The target is an ankyrin repeat domain-containing protein from an unclassified Streptomyces.

Target sequence: MVADFSPAHQAVEMEDLDALGKLLDVGADVHEEHDGLSLLHHALDIAFNSDAECGEKQIDTVAFLLSRGADPTRRSGGGTGVSAEHMAFLADNARIFGMFAAWKREHGL

Starting nanobody, numbered sequentially along the chain: EVQLVESGGGLVQAGGSLRLSCVASGITINGYAMAWYRQPPGNERDWVATITNYGTSYADSVKGRFTVSRDNAKNTLYLQMNSLEPEDTATYYCWDVRRRIWGQGTLVTVSS

Folding the sequences together gives this model.
């Protein structure tokens, strides 16, 4: 499976939350990586590099991943990259950064 | 026509360095996640490194030795490879993560 998206990453790419949910329900790792990106990093890459309408839809994907246990403080690339939270900070995206701050408060961080 | 063209491969002694380039034409790489993969002889392509506008990440086998970077003005992706080992021998490909575009590949041979 050299460079094709995994099914979960394809679901993120297509903004297909039903498919993503079914995959997670049957055991897909919410922290899996493909091309050196977690599902959350992949969703953020779309959100930060798309027009406002596509970016808005990816907010739903981000919220969904958080609800399914994605940890925005986890660094990509087995620790060689930045966290999704740090990525949102660098992108100067206050809305997504605020979602991650709320997540941290809910998890005692 | 959309193309990714790698260059800079060649024969190098173990412990040496090479810098690979990947020039994109027909598309801009600015704002798009780009990656390097490599295919050792007789094996499948393995992920090496990824760069976004917001950071980089590396496979465990290359971290600390390889550095991915890009020059958006030249529409070019780079891979700086240091402390090369014979196990790094492979054809190296650049990859556009979301647009699903492979480069042609450039061969790196590391002799002991």
């Amino acid at each position: 499976m050299v460079a094709d998206f995994s099914p979960a990453h394809q679901a993120v790419e297509m903004e297909d939350l039903d498919a993503l949910g079914k995959l997670l329900d049957v055991g897909a790792d919410v922290h899996e990586e493909h091309d050196g990106l977690s599902l959350l990093h992949h969703a953020l890459d779309i959100a930060f590099n798309s027009d406002a309408e596509c970016g808005e839809k990816q907010i739903d994907t981000v919220a969904f991943l958080l609800s399914r246990g994605a940890d925005p403080t986890r660094r990509s690339g087995g620790g060689t990259g930045v966290s999704a939270e740090h990525m949102a900070f660098l992108a100067d995206n206050a809305r997504i950064f605020g979602m991650f701050a709320a997540w941290k408060r809910e998890h005692g961080l | 026509e959309v193309q990714l063209v790698e260059s800079g491969g060649g024969l190098v002694q173990a412990g040496g360095s090479l810098r690979l380039s990947c020039v994109a034409s027909g598309i801009t790489i600015n704002g798009y996640a780009m990656a390097w993969y490599r295919q050792p002889p007789g094996n499948e392509r393995d992920w090496v490194a990824t760069i976004t506008n917001y950071g980089t990440s590396y496979a465990d086998s290359v971290k600390g030795r390889f550095t991915v970077s890009r020059d958006n003005a030249k529409n070019t992706l780079y891979l700086q490879m240091n402390s090369l080992e014979p196990e790094d021998t492979a054809t190296y490909y650049c990859w556009d993560v979301r647009r699903r575009i492979w480069g042609q590949g450039t061969l790196v041979t590391v002799s002991s």

Nothing here is measured experimentally: all structures and effects on binding are computational predictions.

With Y54N in CDR2, the predicted interface is far worse than that of the starting design, which remains the current lead. The tyrosine lies against a hydrophobic, helical patch formed by target F48, M87, L90 and A91. Asparagine reaches only M87 and L90, and is probably too small and polar to cover this surface.

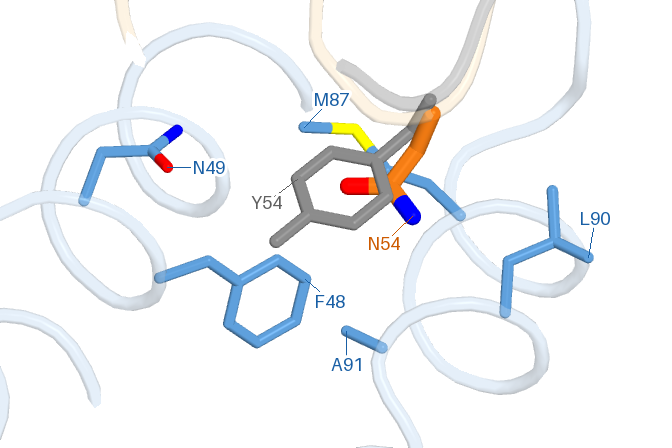
Y54N near target F48, M87, L90 and A91, with the old side chain in gray, the new one in orange and target residues in blue. Only one of the repeated predictions is pictured each time, with dashes for its possible hydrogen bonds; the text goes by what most predictions agree on, which may be fewer bonds.

With W95N in CDR3, predicted affinity falls steeply. The tryptophan rests on target A3 and hydrogen-bonds to target D35, whereas the variant cannot be placed reliably. Asparagine can donate a hydrogen bond, but plausibly lacks the reach and bulk to do both jobs.

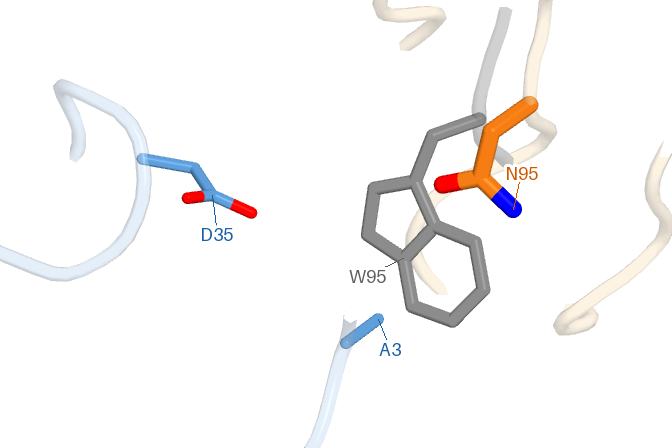
W95N with target A3 and D35.

The CDR3 variant W95R/V97Q/R100F gives a large predicted loss. All three original residues contact target D35, R100 through a salt bridge, and R100 also engages target A3, D4 and F5. No dependable pose emerges, and the loss cannot be assigned to any one mutation.

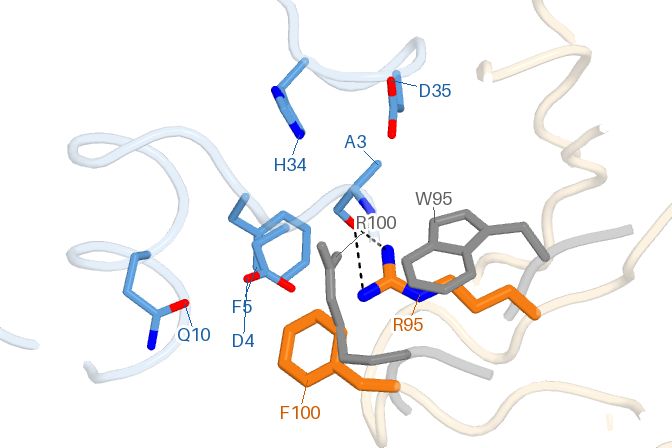
R100F and W95R with target A3, D4, F5 and D35.

S57K/V97H is predicted to be strongly unfavorable. In the current lead, S57 of CDR2 hydrogen-bonds to the backbone of target G36, and V97 sits against target D35. Both replacements are bulkier and may crowd this loop, but the variant's binding mode is too uncertain to tell.

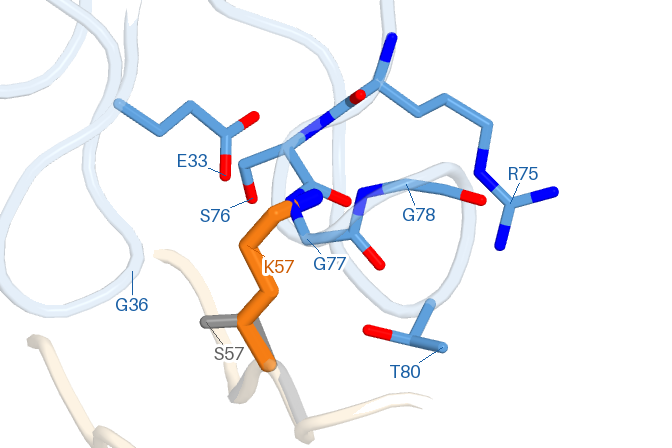
S57K near target G36, S76 and G77, with the variant overlaid on the earlier design's pose.

In the predictions, Y54L/Y58K in CDR2 is a major loss for binding. Leucine touches the same four target residues as Y54, and lysine retains both the packing and the backbone hydrogen bond that Y58 makes with target T80. The contacts do not explain the result, although both positions give up an aromatic ring.

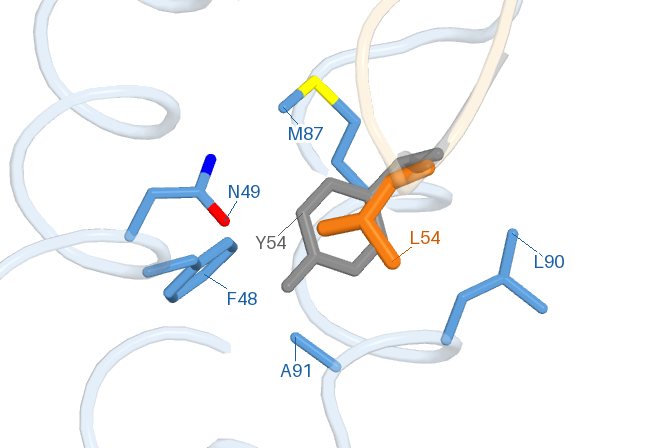
Y54L with target F48, M87, L90 and A91.

With N53K in CDR2, the predicted interface is about equal to that of the current lead, and the mutation is not retained. Asparagine only grazes target N49, and lysine only grazes target F48, so the added charge appears to find no partner.

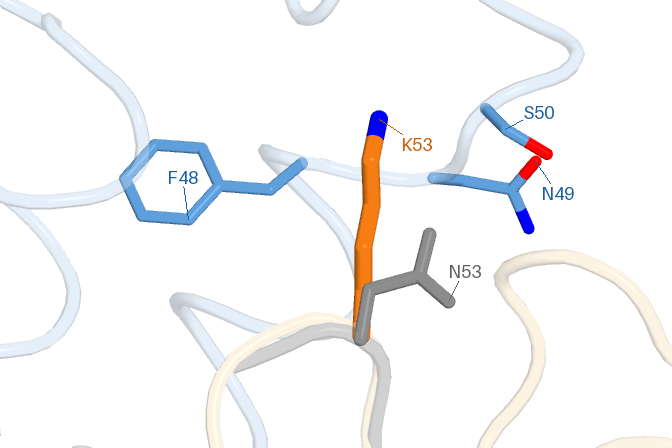
N53K with target F48, N49 and S50.

With Y54V/S57R, expected affinity drops sharply, and the variant has no well-defined pose. Valine offers much less surface than tyrosine to the target's F48 patch, while arginine replaces the small serine bonded to target G36. Either change could be responsible.

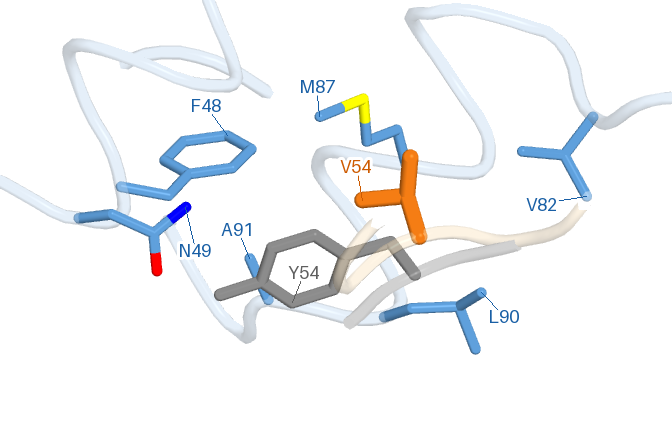
Y54V near target F48, M87, L90 and A91, with the variant superposed on the earlier design's pose.

V97I/R98G in CDR3 yields a large loss of predicted affinity, with no trustworthy placement on the target. Isoleucine adds just one carbon beside target D35. Glycine removes the salt bridge from R98 to target E13 and its packing against target I46, and may loosen the loop. It is the likelier cause, though it is not tested alone.

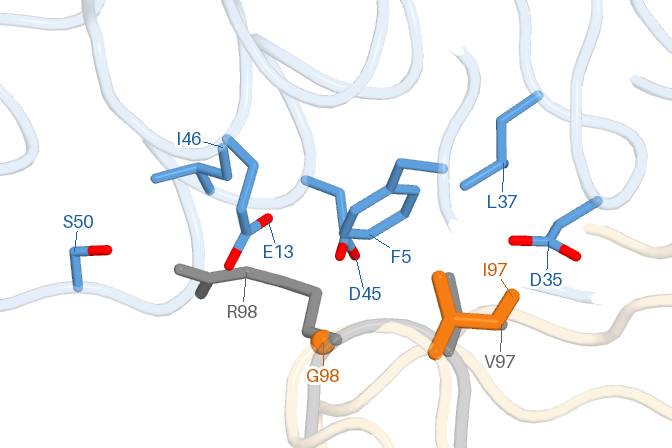
V97I and R98G with target E13, D35 and I46.

A33V in CDR1 has essentially no predicted effect and is not kept. Alanine is at the edge of contact with target L37 and D45, and valine settles against both. There is evidently room for a slightly larger side chain, but filling it brings no clear benefit.

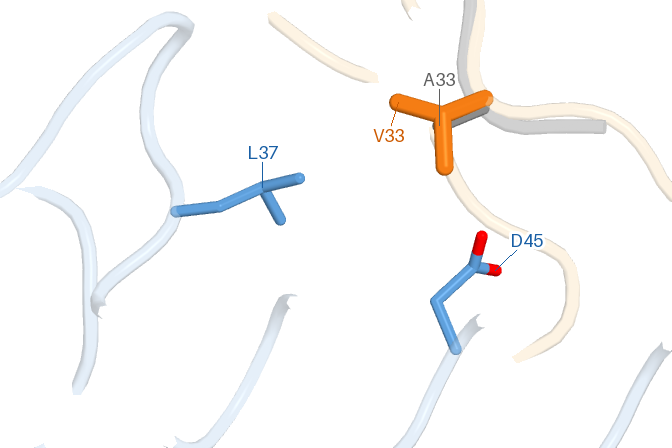
A33V with target L37 and D45.

By the calculations, Y32F/Y58H/V97T is a gain for binding, and it becomes the current lead. In CDR1, Y32 has no stable contact, whereas F32 lies against target D45 and N49, and the backbone of binder A33 gains a hydrogen bond to D45. H58 keeps the backbone bond to target T80 without the packing, and T97 contacts target D35 as valine does. Closer engagement of CDR1 is a plausible explanation, but the three mutations are not separated.

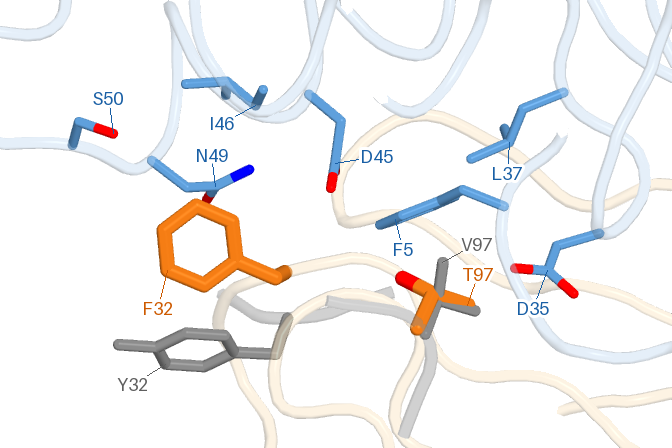
V97T and Y32F with target D35, D45 and N49.

With H58Y/R100Q, the predicted interface is worse than that of the current lead. Position 58 keeps its backbone bond to target T80. R100 forms a salt bridge with target D4, hydrogen-bonds to target Q10 and lies against D4 and F5, whereas glutamine retains only the F5 contact. Framework Y37 picks up target A3. Losing the charge pair may matter, but the reversion at 58 could also contribute.

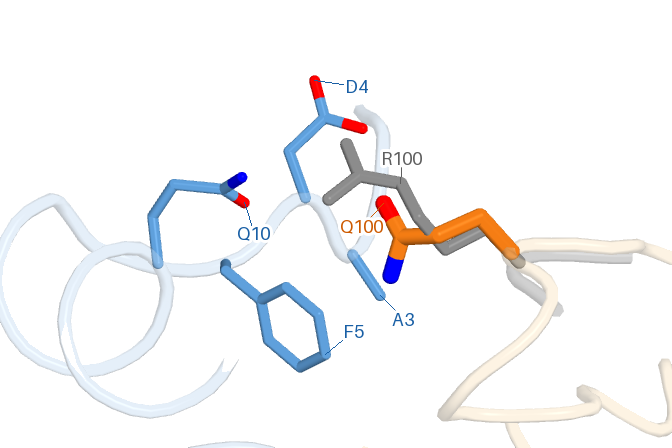
R100Q with target A3, D4, F5 and Q10.

With T97Y, modelled affinity falls substantially. Tyrosine adds packing against target F5 and a hydrogen bond to target D35, and binder Y37 reaches target A3. However, binder W95 loses its bond to D35, H58 its bond to target T80, and R98 its packing on target E13. The large ring probably displaces its neighbors and shifts the binder, costing more than it adds.

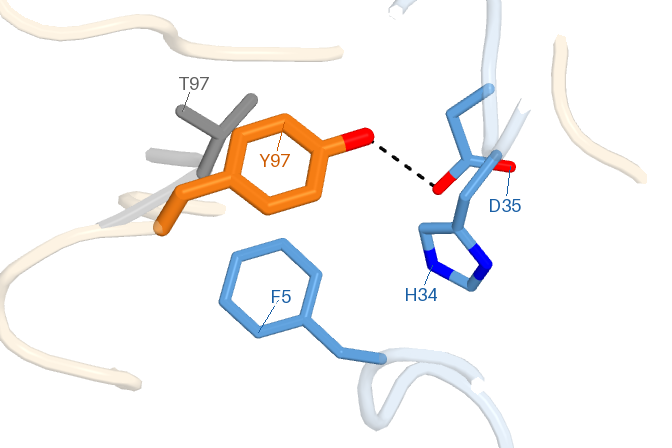
T97Y with target F5, H34 and D35.

G31R/T56N gives a predicted affinity gain and is adopted as the current lead. In CDR1, glycine only skims target D45 and N49, while arginine makes two hydrogen bonds with N49, one through its own backbone and one to the target's. Position 56 in CDR2 stays marginal to target T80, G81 and V82. Binder R100 also gains a hydrogen bond to target H34 and a salt bridge with target D35. The direct changes point to R31, without isolating it.

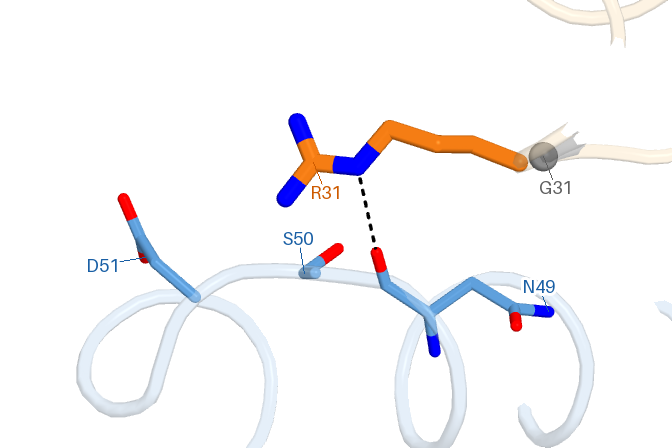
G31R with target N49, S50 and D51.

T97I is predicted to be favorable and is carried into the current lead. Isoleucine keeps the contact with target D35 and extends to target F5, although binder R100 loses its bond to target H34. A medium-sized aliphatic side chain seems to reach the phenyl ring without the disruption caused by tyrosine. This strengthens the suspicion that R98G drives the loss in V97I/R98G, though the backgrounds differ.

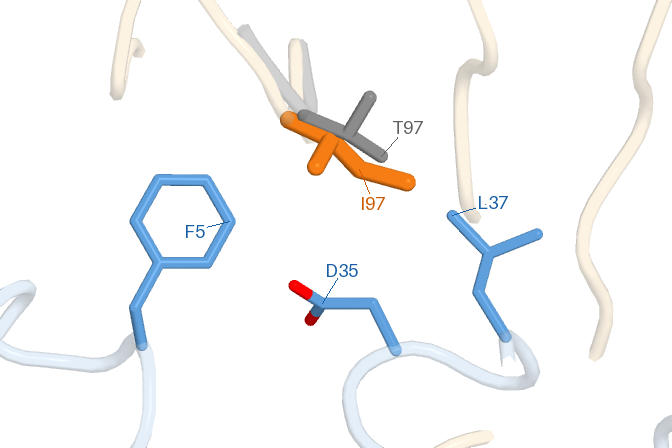
T97I with target F5, D35 and L37.

According to the predictions, T52R/H58Y is a severe loss for binding, and the variant finds no reliable pose. T52 in CDR2 lies just at the limit of contact with target L37, D45 and M87, where arginine may not fit despite the nearby acid. The reversion at 58, beside target T80, prevents a firm attribution.

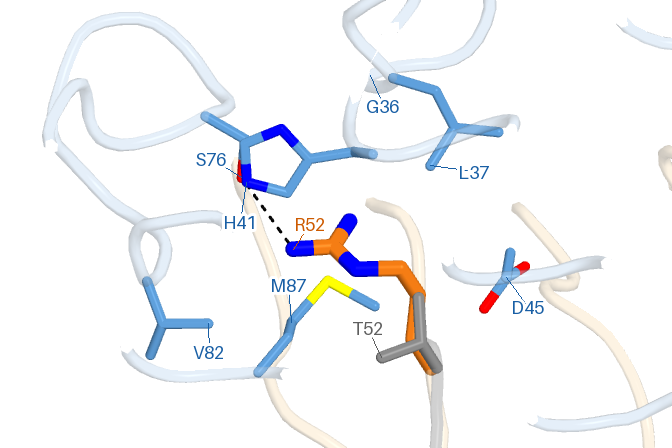
T52R with target L37, D45 and M87.

With Y54R/R98L, the predicted interface is far poorer than that of the current lead, and the pose is unresolved. Arginine brings a charge to the position facing the target's hydrophobic F48 patch, while leucine cannot replace the salt bridge to target E13. Both changes look chemically mismatched.

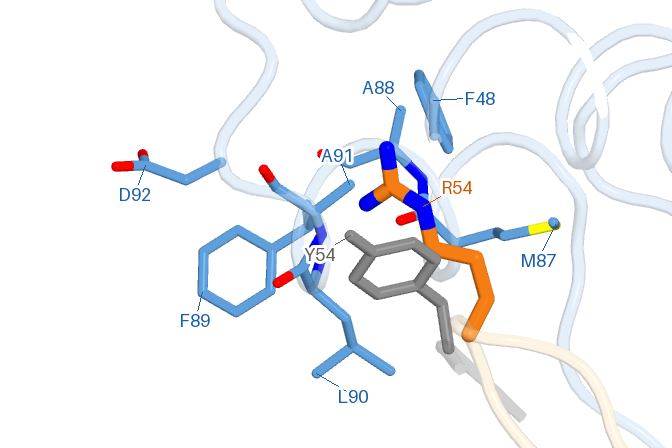
Y54R near target F48, M87, L90 and A91, with the variant overlaid on the earlier design's pose.

With R31S/R100Q, predicted affinity stays about where it was, and the current lead is unchanged. Serine gives up both hydrogen bonds with target N49. Glutamine loses the salt bridge to target D4 and the bond to the backbone of target A3, keeping only target F5. The contacts do not account for this tolerance, which cautions against treating either arginine as essential.

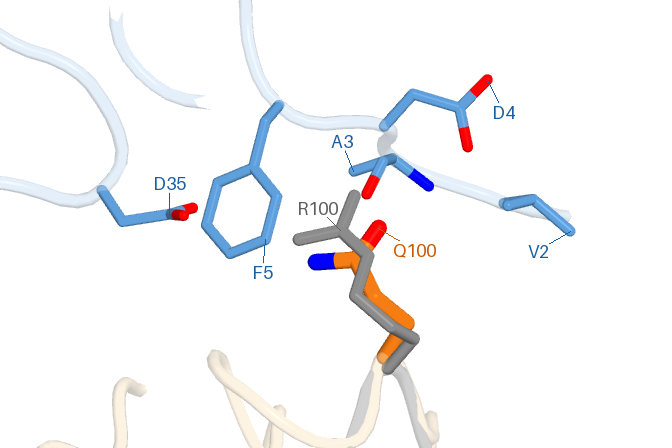
R100Q with target A3, D4 and F5.

Y54I results in a large predicted loss. Isoleucine still touches target F48, M87, L90 and A91, but binder F32 loses its packing on target D45 and I46, and binder R31 its bond to the backbone of target N49. As with the other replacements at 54, the inference is that the tyrosine's broad ring suits this patch, and here it may also help seat CDR1.

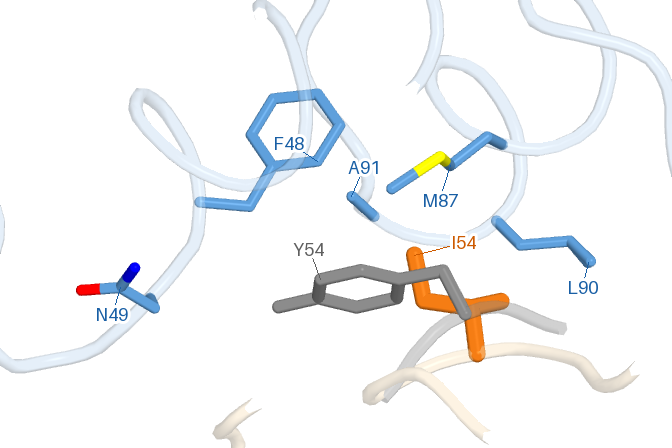
Y54I with target F48, M87, L90 and A91.

The best design overall carries G31R/Y32F/T56N/Y58H/V97I. It is predicted to bind far better than the starting nanobody, with a confidently modelled interface.

Final sequence: EVQLVESGGGLVQAGGSLRLSCVASGITINRFAMAWYRQPPGNERDWVATITNYGNSHADSVKGRFTVSRDNAKNTLYLQMNSLEPEDTATYYCWDIRRRIWGQGTLVTVSS

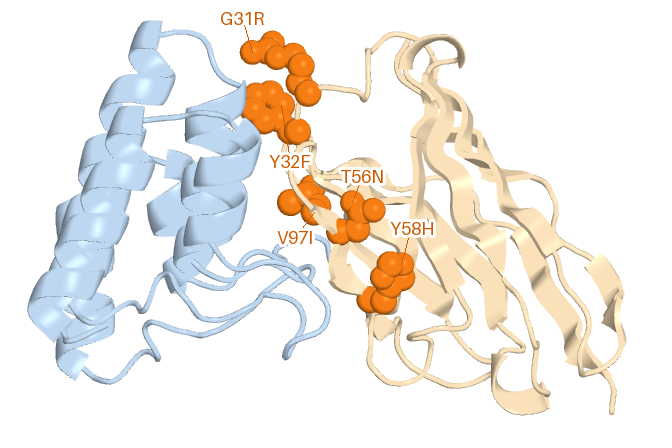
The final complex, with the target in pale blue, the binder in pale orange and the side chains that differ from the start as orange spheres.

The predictions favor a binder that covers the target's F48/M87/L90/A91 patch with tyrosine at 54. Every variant with an aliphatic, polar or charged residue there fares much worse, and other aromatics are untested. Around target D35, they favor tryptophan at 95 as a bulky hydrogen-bond donor, supported by framework Y37 and W47, and isoleucine at 97 to reach target F5. Tyrosine appears too large at 97.

On evidence from combined mutations, the predictions also favor arginine at 98 opposite target E13, phenylalanine at 32 against target D45, I46 and N49, and the small residues T52 and S57 in CDR2, where variants carrying long basic side chains lose a reliable pose. H58, R31 and R100 are reasonable to keep, although their individual contributions are unresolved and the two arginines can be replaced together at little predicted cost. Valine at 33 and lysine at 53 offer no evident benefit. Above all, the predictions argue against giving up Y54 or W95, or adding bulk that displaces established contacts.